Researcher: The target is an ACT domain-containing protein from Acidobacteriota.

Target sequence: MAVTKQLSIMLENRGGAFALLCSKFAEKAINILGLMVPDQTGVAPVRLVVSSHEAAKKTLDDLNLKFSEEDVLLVQLSDRPGALGKLTRKLADRDIDLKYAYGTILKGAGRATVVLAVSDIEGAEKIAR

Starting minibinder sequence: SDAIPYENAPAFDEDGNVLPVLEIFFEDDVLYARVRKSPDTIVRVPLDSAHDYGIVGWSFERR

The predicted pose of the binder on its target:
């Protein structure tokens, strides 16, 4: 469990824009560790955590894409049910709001990587230790 | 049990298909998604082990 940087990328919700971004990341050997795509008709940003944050920022700059960065909690879950539920309960017990979460299975890992956006990243980091 | 109000957020299967998520909720300290796998099939998926249900990506957001 660690605090890491998330990219929030402003993409027009039209066909192909995200696929092009993914292909550009693949060209640079940048792995997507977690991905949250908003509904297909919204204007909300695409959220992701990547293996090479600085390389991803360079790629976004080269594509003239607008983005922002946020601190998030990156968590690898055990393969036992309830690990995520216990974590979210610990956050609630400390009055830390869970704003959003997303999970992605890493190829070959056998378990999910979860990204949590919380109201108090410093408080959440202490729970994660 | 402990339903949490969430925006609709997609899930993804191994083939890259987008699957609607109807609800996110707690039951016995496990966080679940209610996922529509097909027009006639809705399943309750524990998020910790979503890959056992063919789900490789999921998300939710509180309002």
């Amino acid at each position: 469990m660690a605090v890491t940087k998330q990219l929030s990328i402003m993409l027009e919700n039209r066909g192909g824009a995200f696929a092009l971004l993914c292909s550009k990341f693949a060209e640079k050997a940048i792995n997507i560790l977690g991905l949250m795509v908003p509904d297909q008709t919204g204007v909300a940003p695409v959220r992701l955590v990547v293996s090479s944050h600085e390389a991803a920022k360079k790629t976004l700059d080269d594509l003239n894409l607008k983005f922002s960065e946020e601190d998030v909690l990156l968590v690898q879950l055990s393969d036992r049910p309830g690990a995520l539920g216990k974590l979210t309960r610990k956050l609630a017990d400390r009055d830390i709001d869970l704003k959003y979460a997303y999970g992605t299975i890493l190829k070959g890992a056998g378990r999910a990587t979860v990204v949590l956006a919380v109201s108090d990243i410093e408080g959440a980091e202490k729970i994660a230790r | 049990s402990d339903a949490i109000p969430y925006e609709n957020a997609p899930a993804f299967d191994e083939d890259g298909n987008v699957l609607p998520v109807l609800e996110i909720f707690f039951e016995d300290d496990v966080l679940y998604a209610r996922v529509r796998k097909s027009p006639d099939t809705i399943v309750r998926v524990p998020l910790d082990s979503a890959h056992d249900y063919g789900i490789v990506g999921w998300s939710f957001e509180r309002r």

Modeller: The structures and binding effects here are model predictions, so experiments might show something different.

Researcher: Does F26M+W58S+R62M in the binder damage the interface?

Modeller: Yes, predicted binding suffers badly. In the starting design, W58 lies against target L84, A101, Y102, G103 and V114, F26 touches target G85, and R62 pairs its backbone with target K99. The candidate cannot be placed reliably. Losing tryptophan's large ring is a plausible cause, but the mutations come together.

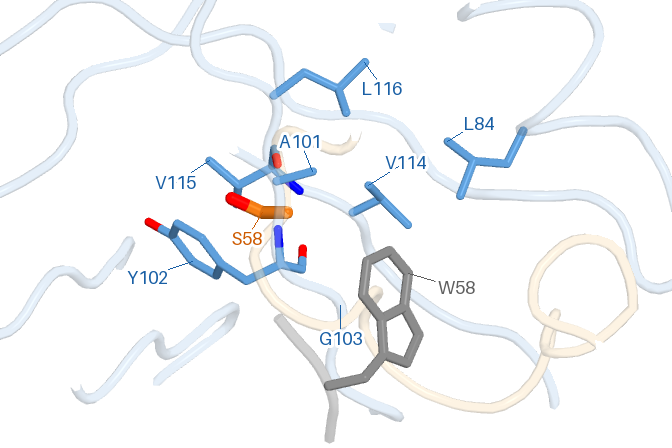
W58S laid onto the earlier pose by target L84, Y102 and V114, with the old side chain gray, the new orange and target residues blue. These views use one predicted model apiece and draw its polar contacts as dashes; the text follows the consensus of the predictions, so the two can differ.

Researcher: Assume D48L+G57A+F60I were introduced. Is binding predicted to drop?

Modeller: Yes, it is predicted to drop steeply, leaving no dependable pose. Binder D48 originally hydrogen-bonds to the target backbone at G82, A83 and L84, which leucine's side chain cannot do. Binder F60 rests on target L98 and A101, while binder G57 only grazes the target. The blame cannot be divided.

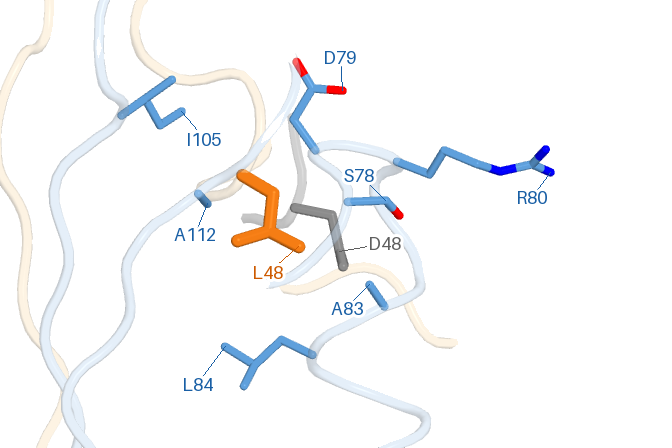
D48L near target R80, A83 and L84.

Researcher: What does F26W+F60L+E61M do to binding?

Modeller: It weakens predicted binding, and the pose becomes uncertain. Methionine cannot keep binder E61's salt bridge to target R47, leucine removes the ring against target L98, and tryptophan adds bulk by target G85. Any of these could contribute.

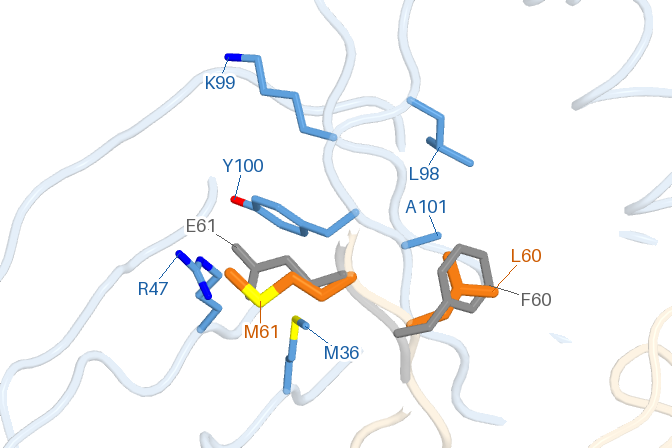
F60L+E61M near target R47, L98, Y100 and A101.

Researcher: Could you say whether V56T is favourable for binding?

Modeller: It is predicted to be neutral, so it is not kept. With either side chain, binder position 56 forms a backbone hydrogen bond with target I105. Threonine shares valine's branched shape, which probably suits the strand equally well.

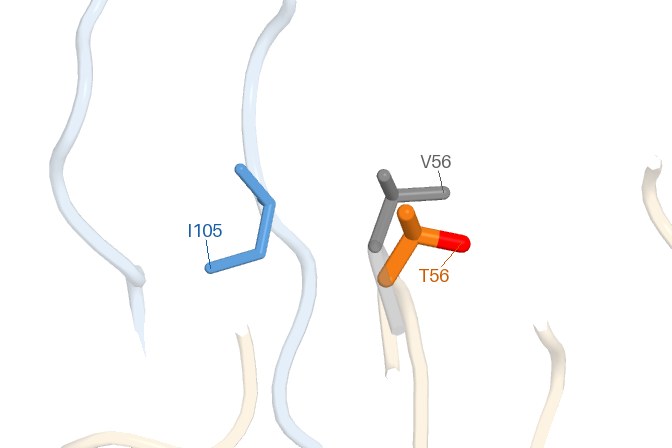
V56T beside target I105.

Researcher: Assuming W58S were built alone, would it beat the working design, still our starting sequence?

Modeller: No, it is predicted to fall far short. This mutation alone leaves no reliable pose. Serine could in principle keep the backbone bond to target G103, so the likely loss is the ring's broad nonpolar contact around target L84, Y102 and V114.

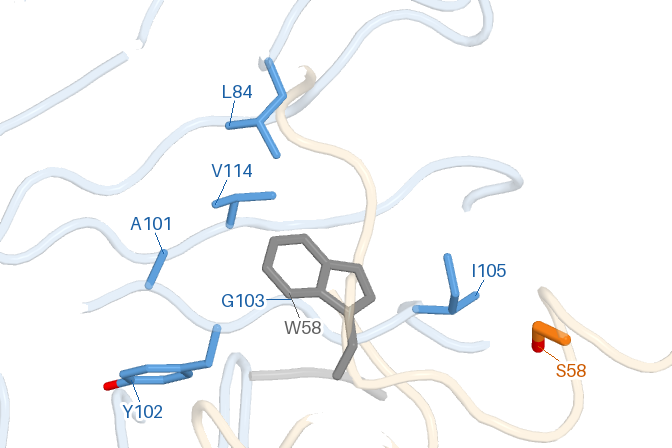
W58S laid onto the earlier pose among target L84, A101, Y102, G103 and V114.

Researcher: Compare D29Q+D48Y+H51N with the working design: which binds more tightly?

Modeller: The working design is predicted to. Binder Q29 loses aspartate's salt bridge to target R89. Binder Y48 leans on target L77 and P81 but gives up the hydrogen bonds to the target backbone. Binder position 51 still touches target I105, so the lost polar contacts seem the likelier cause.

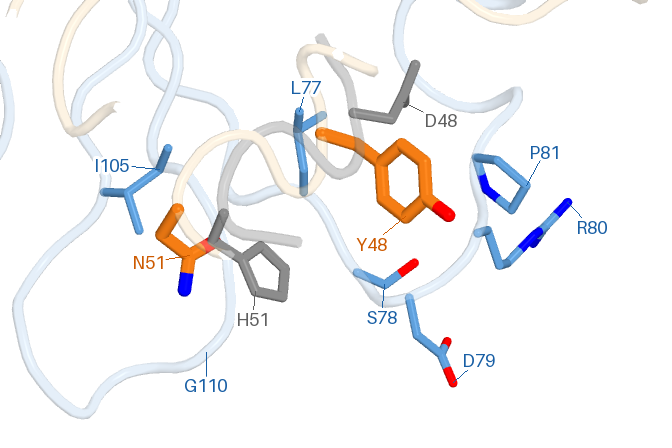
D48Y+H51N near target L77, P81 and I105.

Researcher: Can you tell me whether F26Y+Y53N damages the interface?

Modeller: No, predicted binding improves, and this becomes the working design. Binder Y26 keeps its ring over target G85, adds contact with target R89 and hydrogen-bonds to target T88. Binder R62 also settles against target L98. Binder position 53 has no lasting contact either way, which suggests the new hydroxyl helps, though it is not tried alone.

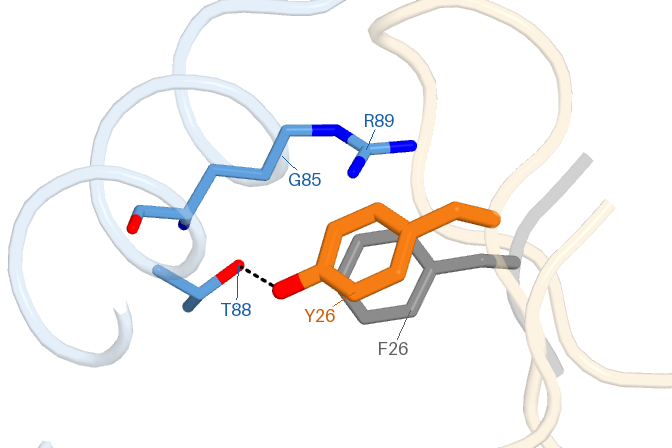
F26Y beside target G85, T88 and R89.

Researcher: Suppose P10A+S49A+V56T were added. Is binding predicted to drop?

Modeller: No, it is predicted to rise, and all three carry forward. Binder A49 meets target P81, where serine made no steady contact, and a methyl group plausibly suits that nonpolar ring. Binder position 10 loses a faint touch on target V37, binder T56 keeps its backbone bond, and binder D48 stops packing against target G82. No single mutation can take the credit.

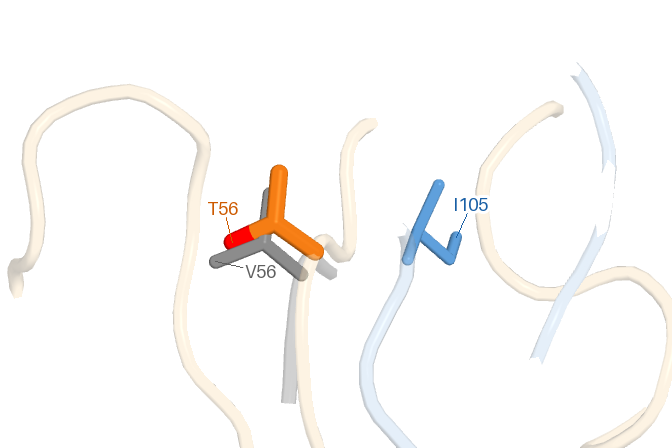
V56T next to target I105.

Researcher: What does Y26E+D48V do to binding?

Modeller: It weakens modelled binding. Binder E26 gains a salt bridge to target R89 but loses the ring packing and the bond to target T88. Binder V48 touches target L77, D79, P81 and A112 without aspartate's hydrogen bonds. Binder L47 gains target L84, while binder A49 leaves target P81. The new contacts apparently do not repay the losses.

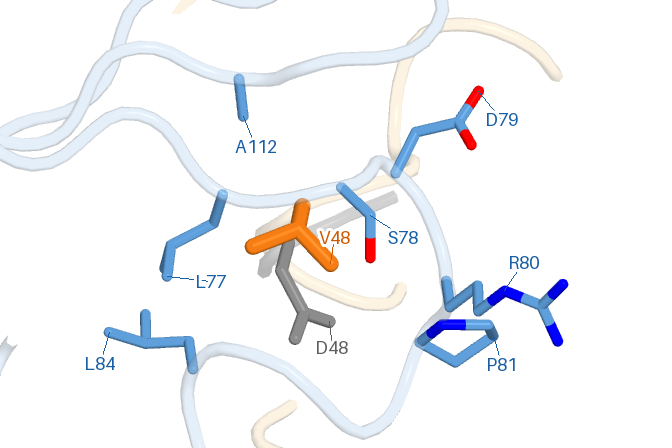
D48V among target L77, D79, P81 and A112.

Researcher: Is A49S+F60Y a favourable change?

Modeller: It is neutral in the predictions, and is set aside. Binder Y60 preserves phenylalanine's contacts with target L98 and A101, so either ring seems acceptable. Binder S49 only brushes target D79 and P81, suggesting that alanine's packing there is not essential.

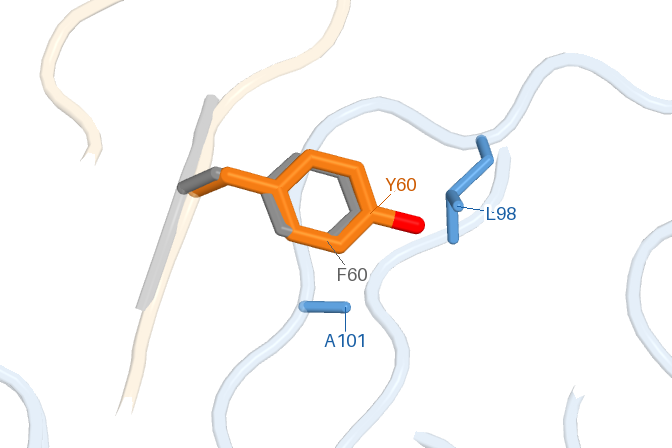
F60Y beside target L98 and A101.

Researcher: If the P46A candidate were built, would it beat the working design?

Modeller: Most likely, yes: predicted binding improves, and the mutation is kept. Binder P46 rests on target P81, whereas alanine has no steady contact in this candidate. The contacts do not explain the gain.

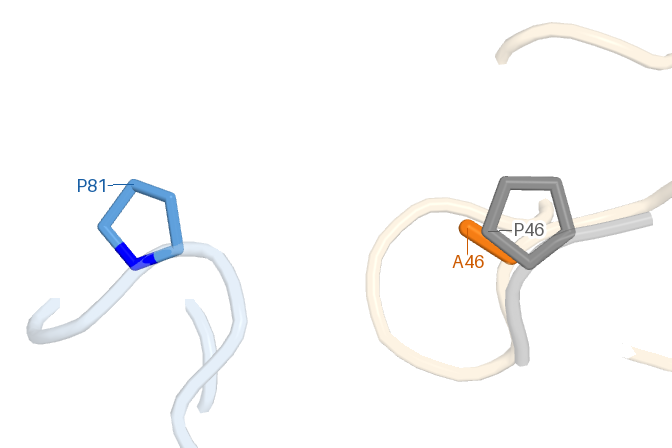
P46A near target P81.

Researcher: Which binds more tightly, D2E or the working design?

Modeller: Neither; they are predicted to be equivalent, so D2 stays. In the working design, D2 forms a salt bridge with target R89, and glutamate keeps it with the same charge. Binder R62 loses its packing against target L98 at no evident cost.

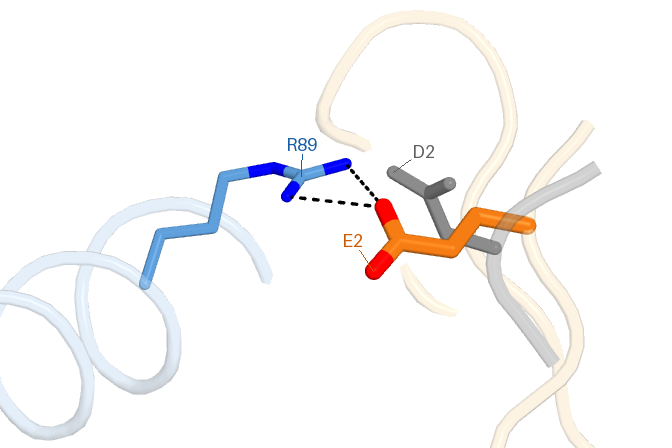
D2E beside target R89.

Researcher: Does D2E+H51S damage the interface?

Modeller: No, binding is expected to hold, and the working design stands. The salt bridge to target R89 persists. Binder S51 gives up histidine's contact with target I105 and just grazes target K107, so that ring appears dispensable.

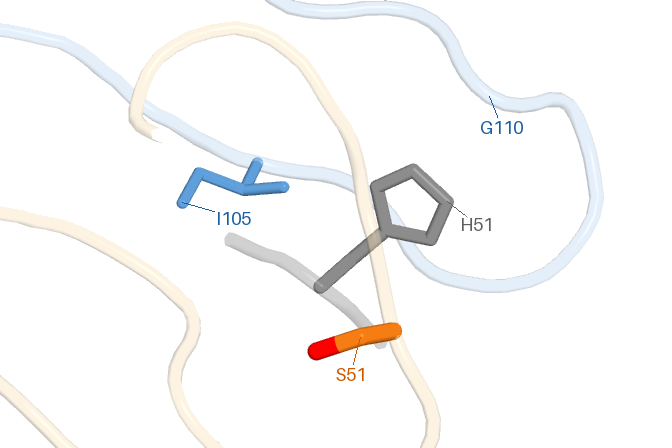
H51S near target I105 and G110.

Researcher: Assume D2W+G57Q were introduced. Would binding drop?

Modeller: No, it is predicted to stay level, and neither is kept. Binder W2 loses the salt bridge to target R89, which suggests that bridge matters little. Binder Q57, like glycine, only skims target G103 and T104, adding a light touch on target L35.

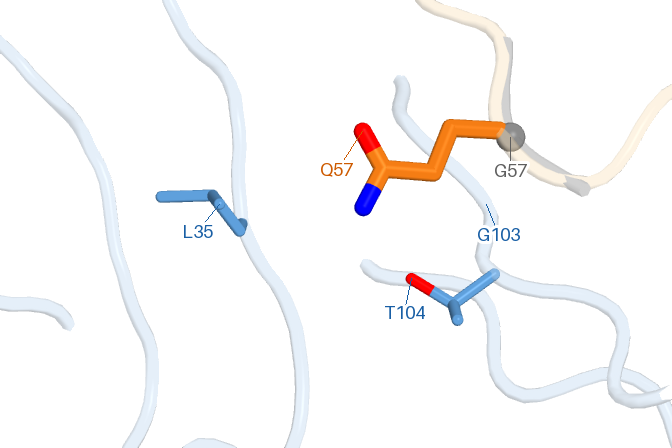
G57Q near target L35, G103 and T104.

Researcher: What does Y6I+H51S+G57N do to binding?

Modeller: It strengthens predicted binding and becomes the working design. Binder N57 hydrogen-bonds to target T104, which glycine hardly touched; a short amide is a reasonable partner for threonine. Binder S51 again lets go of target I105, and binder position 6 has no stable contact before or after. The new bond may help, but its effect is not isolated.

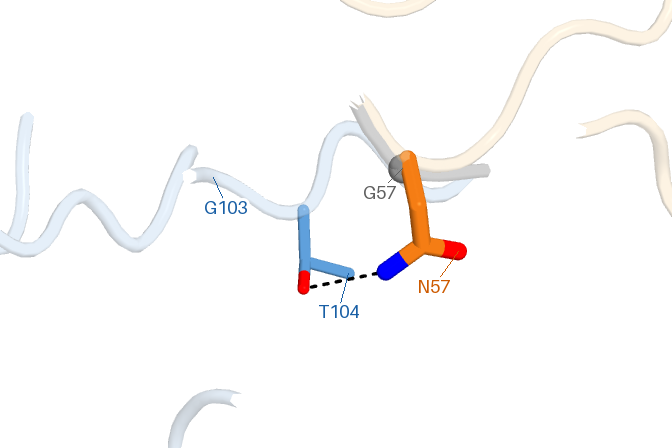
G57N beside target G103 and T104.

Researcher: Would D2T+Y26V+A50E be favourable for binding?

Modeller: No, it is predicted to be unfavourable. Binder V26 scarcely reaches target T88, losing tyrosine's hydrogen bond and packing, and binder T2 loses the bridge to target R89. Binder E50 lies against target I105 and G110, where alanine only brushed the former. Since losing that bridge was tolerated earlier, tyrosine's removal is the stronger suspect, though E50 may contribute.

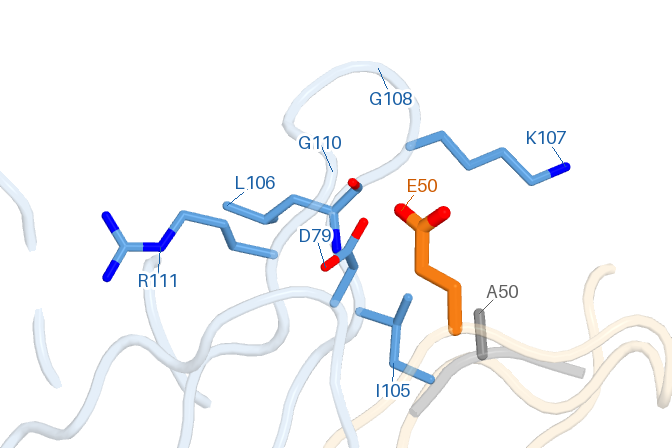
A50E near target I105, K107 and G110.

Researcher: Assuming D2E+L22E+N57G were built, would it beat the working design?

Modeller: Probably not; they are predicted to be even, so nothing changes. Binder E2 keeps the salt bridge, and binder position 22 has no steady contact either way. Binder G57 loses the bond to target T104, while binder L31 gains target G85 and T88. That bond may be minor, or its loss offset.

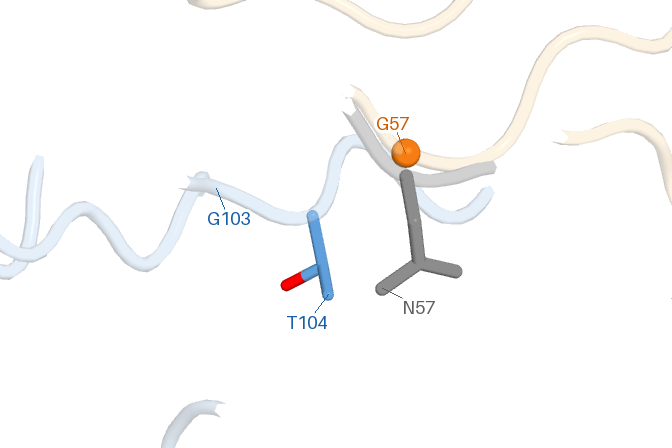
N57G beside target G103 and T104.

Researcher: Compare A50P+N53E+N57G with the working design: which binds more tightly?

Modeller: Their predicted binding looks equivalent, so the working design stays. The bond to target T104 goes again, and binder E53 makes no lasting contact. Binder P50 meets target G108, binder V45 reaches target I105, and binder S51 pairs its backbone with target L106, possibly compensating.

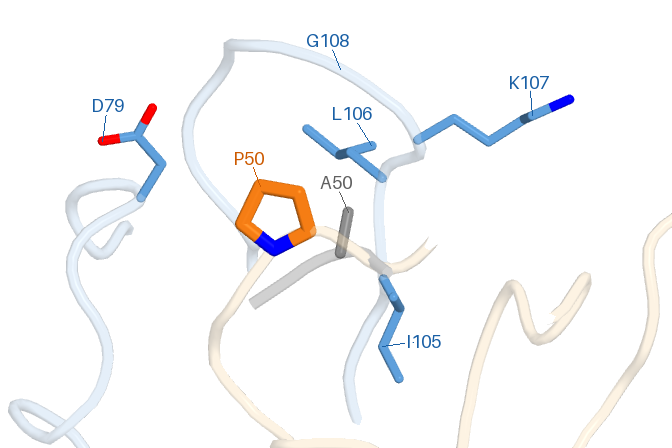
A50P near target I105, L106 and G108.

Researcher: Does L31H+A49Y+A50Y damage the interface?

Modeller: Yes, predicted binding suffers greatly. Binder H31 loses leucine's contact with target L84. The new tyrosines lie against target D79, P81 and I105, but the pose shifts and binder Y26 loses its hold on target G85, T88 and R89. A polar residue replacing leucine, the added bulk, or both could be responsible.

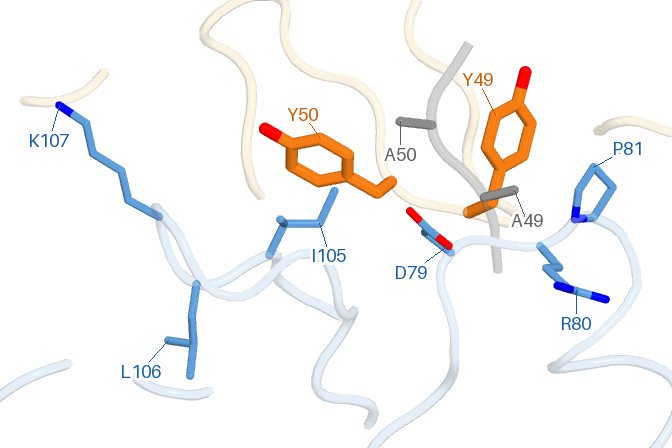
A49Y+A50Y near target D79, P81 and I105.

Researcher: Which design is best overall?

Modeller: The one carrying Y6I+P10A+F26Y+P46A+S49A+H51S+Y53N+V56T+G57N. It is predicted to bind far better than the start, with a confidently modelled interface.

Final sequence: SDAIPIENAAAFDEDGNVLPVLEIFYEDDVLYARVRKSPDTIVRVALDAASDNGITNWSFERR

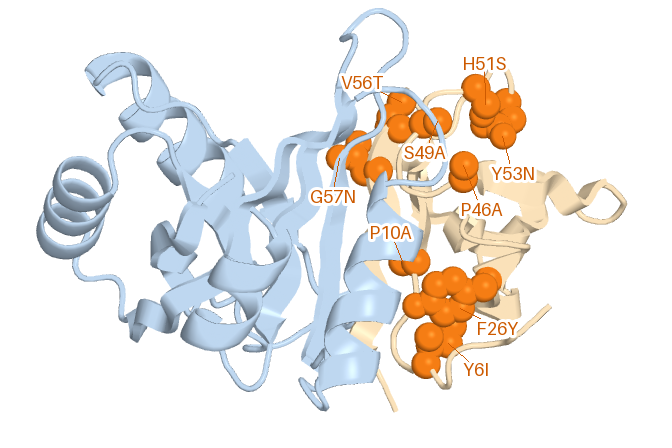
The whole final complex, with the target pale blue, the binder pale orange and side chains that differ from the start as orange spheres.

Researcher: What does this target want from a binder?

Modeller: The predictions favour a binder strand whose positions 56, 58, 60 and 62 pair with the target backbone at I105, G103, A101 and K99. Tryptophan at binder 58 has the clearest support. Phenylalanine or tyrosine suits binder 60, valine or threonine suits 56, and binder E61 supplies a charge partner for target R47.

Around the target helix, they favour binder D48 bonding to the backbone of target G82 through L84, binder L31 against target L84, binder Y26 reaching target T88, and binder D29 pairing with target R89. These preferences are inferred from combined mutations. Binder positions 2, 51 and 57 look more forgiving.

The predictions argue against cutting binder W58 down to serine. Less directly, they disfavour a hydrophobic residue at binder 48, losing the ring at 26, and combining a polar residue at 31 with bulky ones at 49 and 50.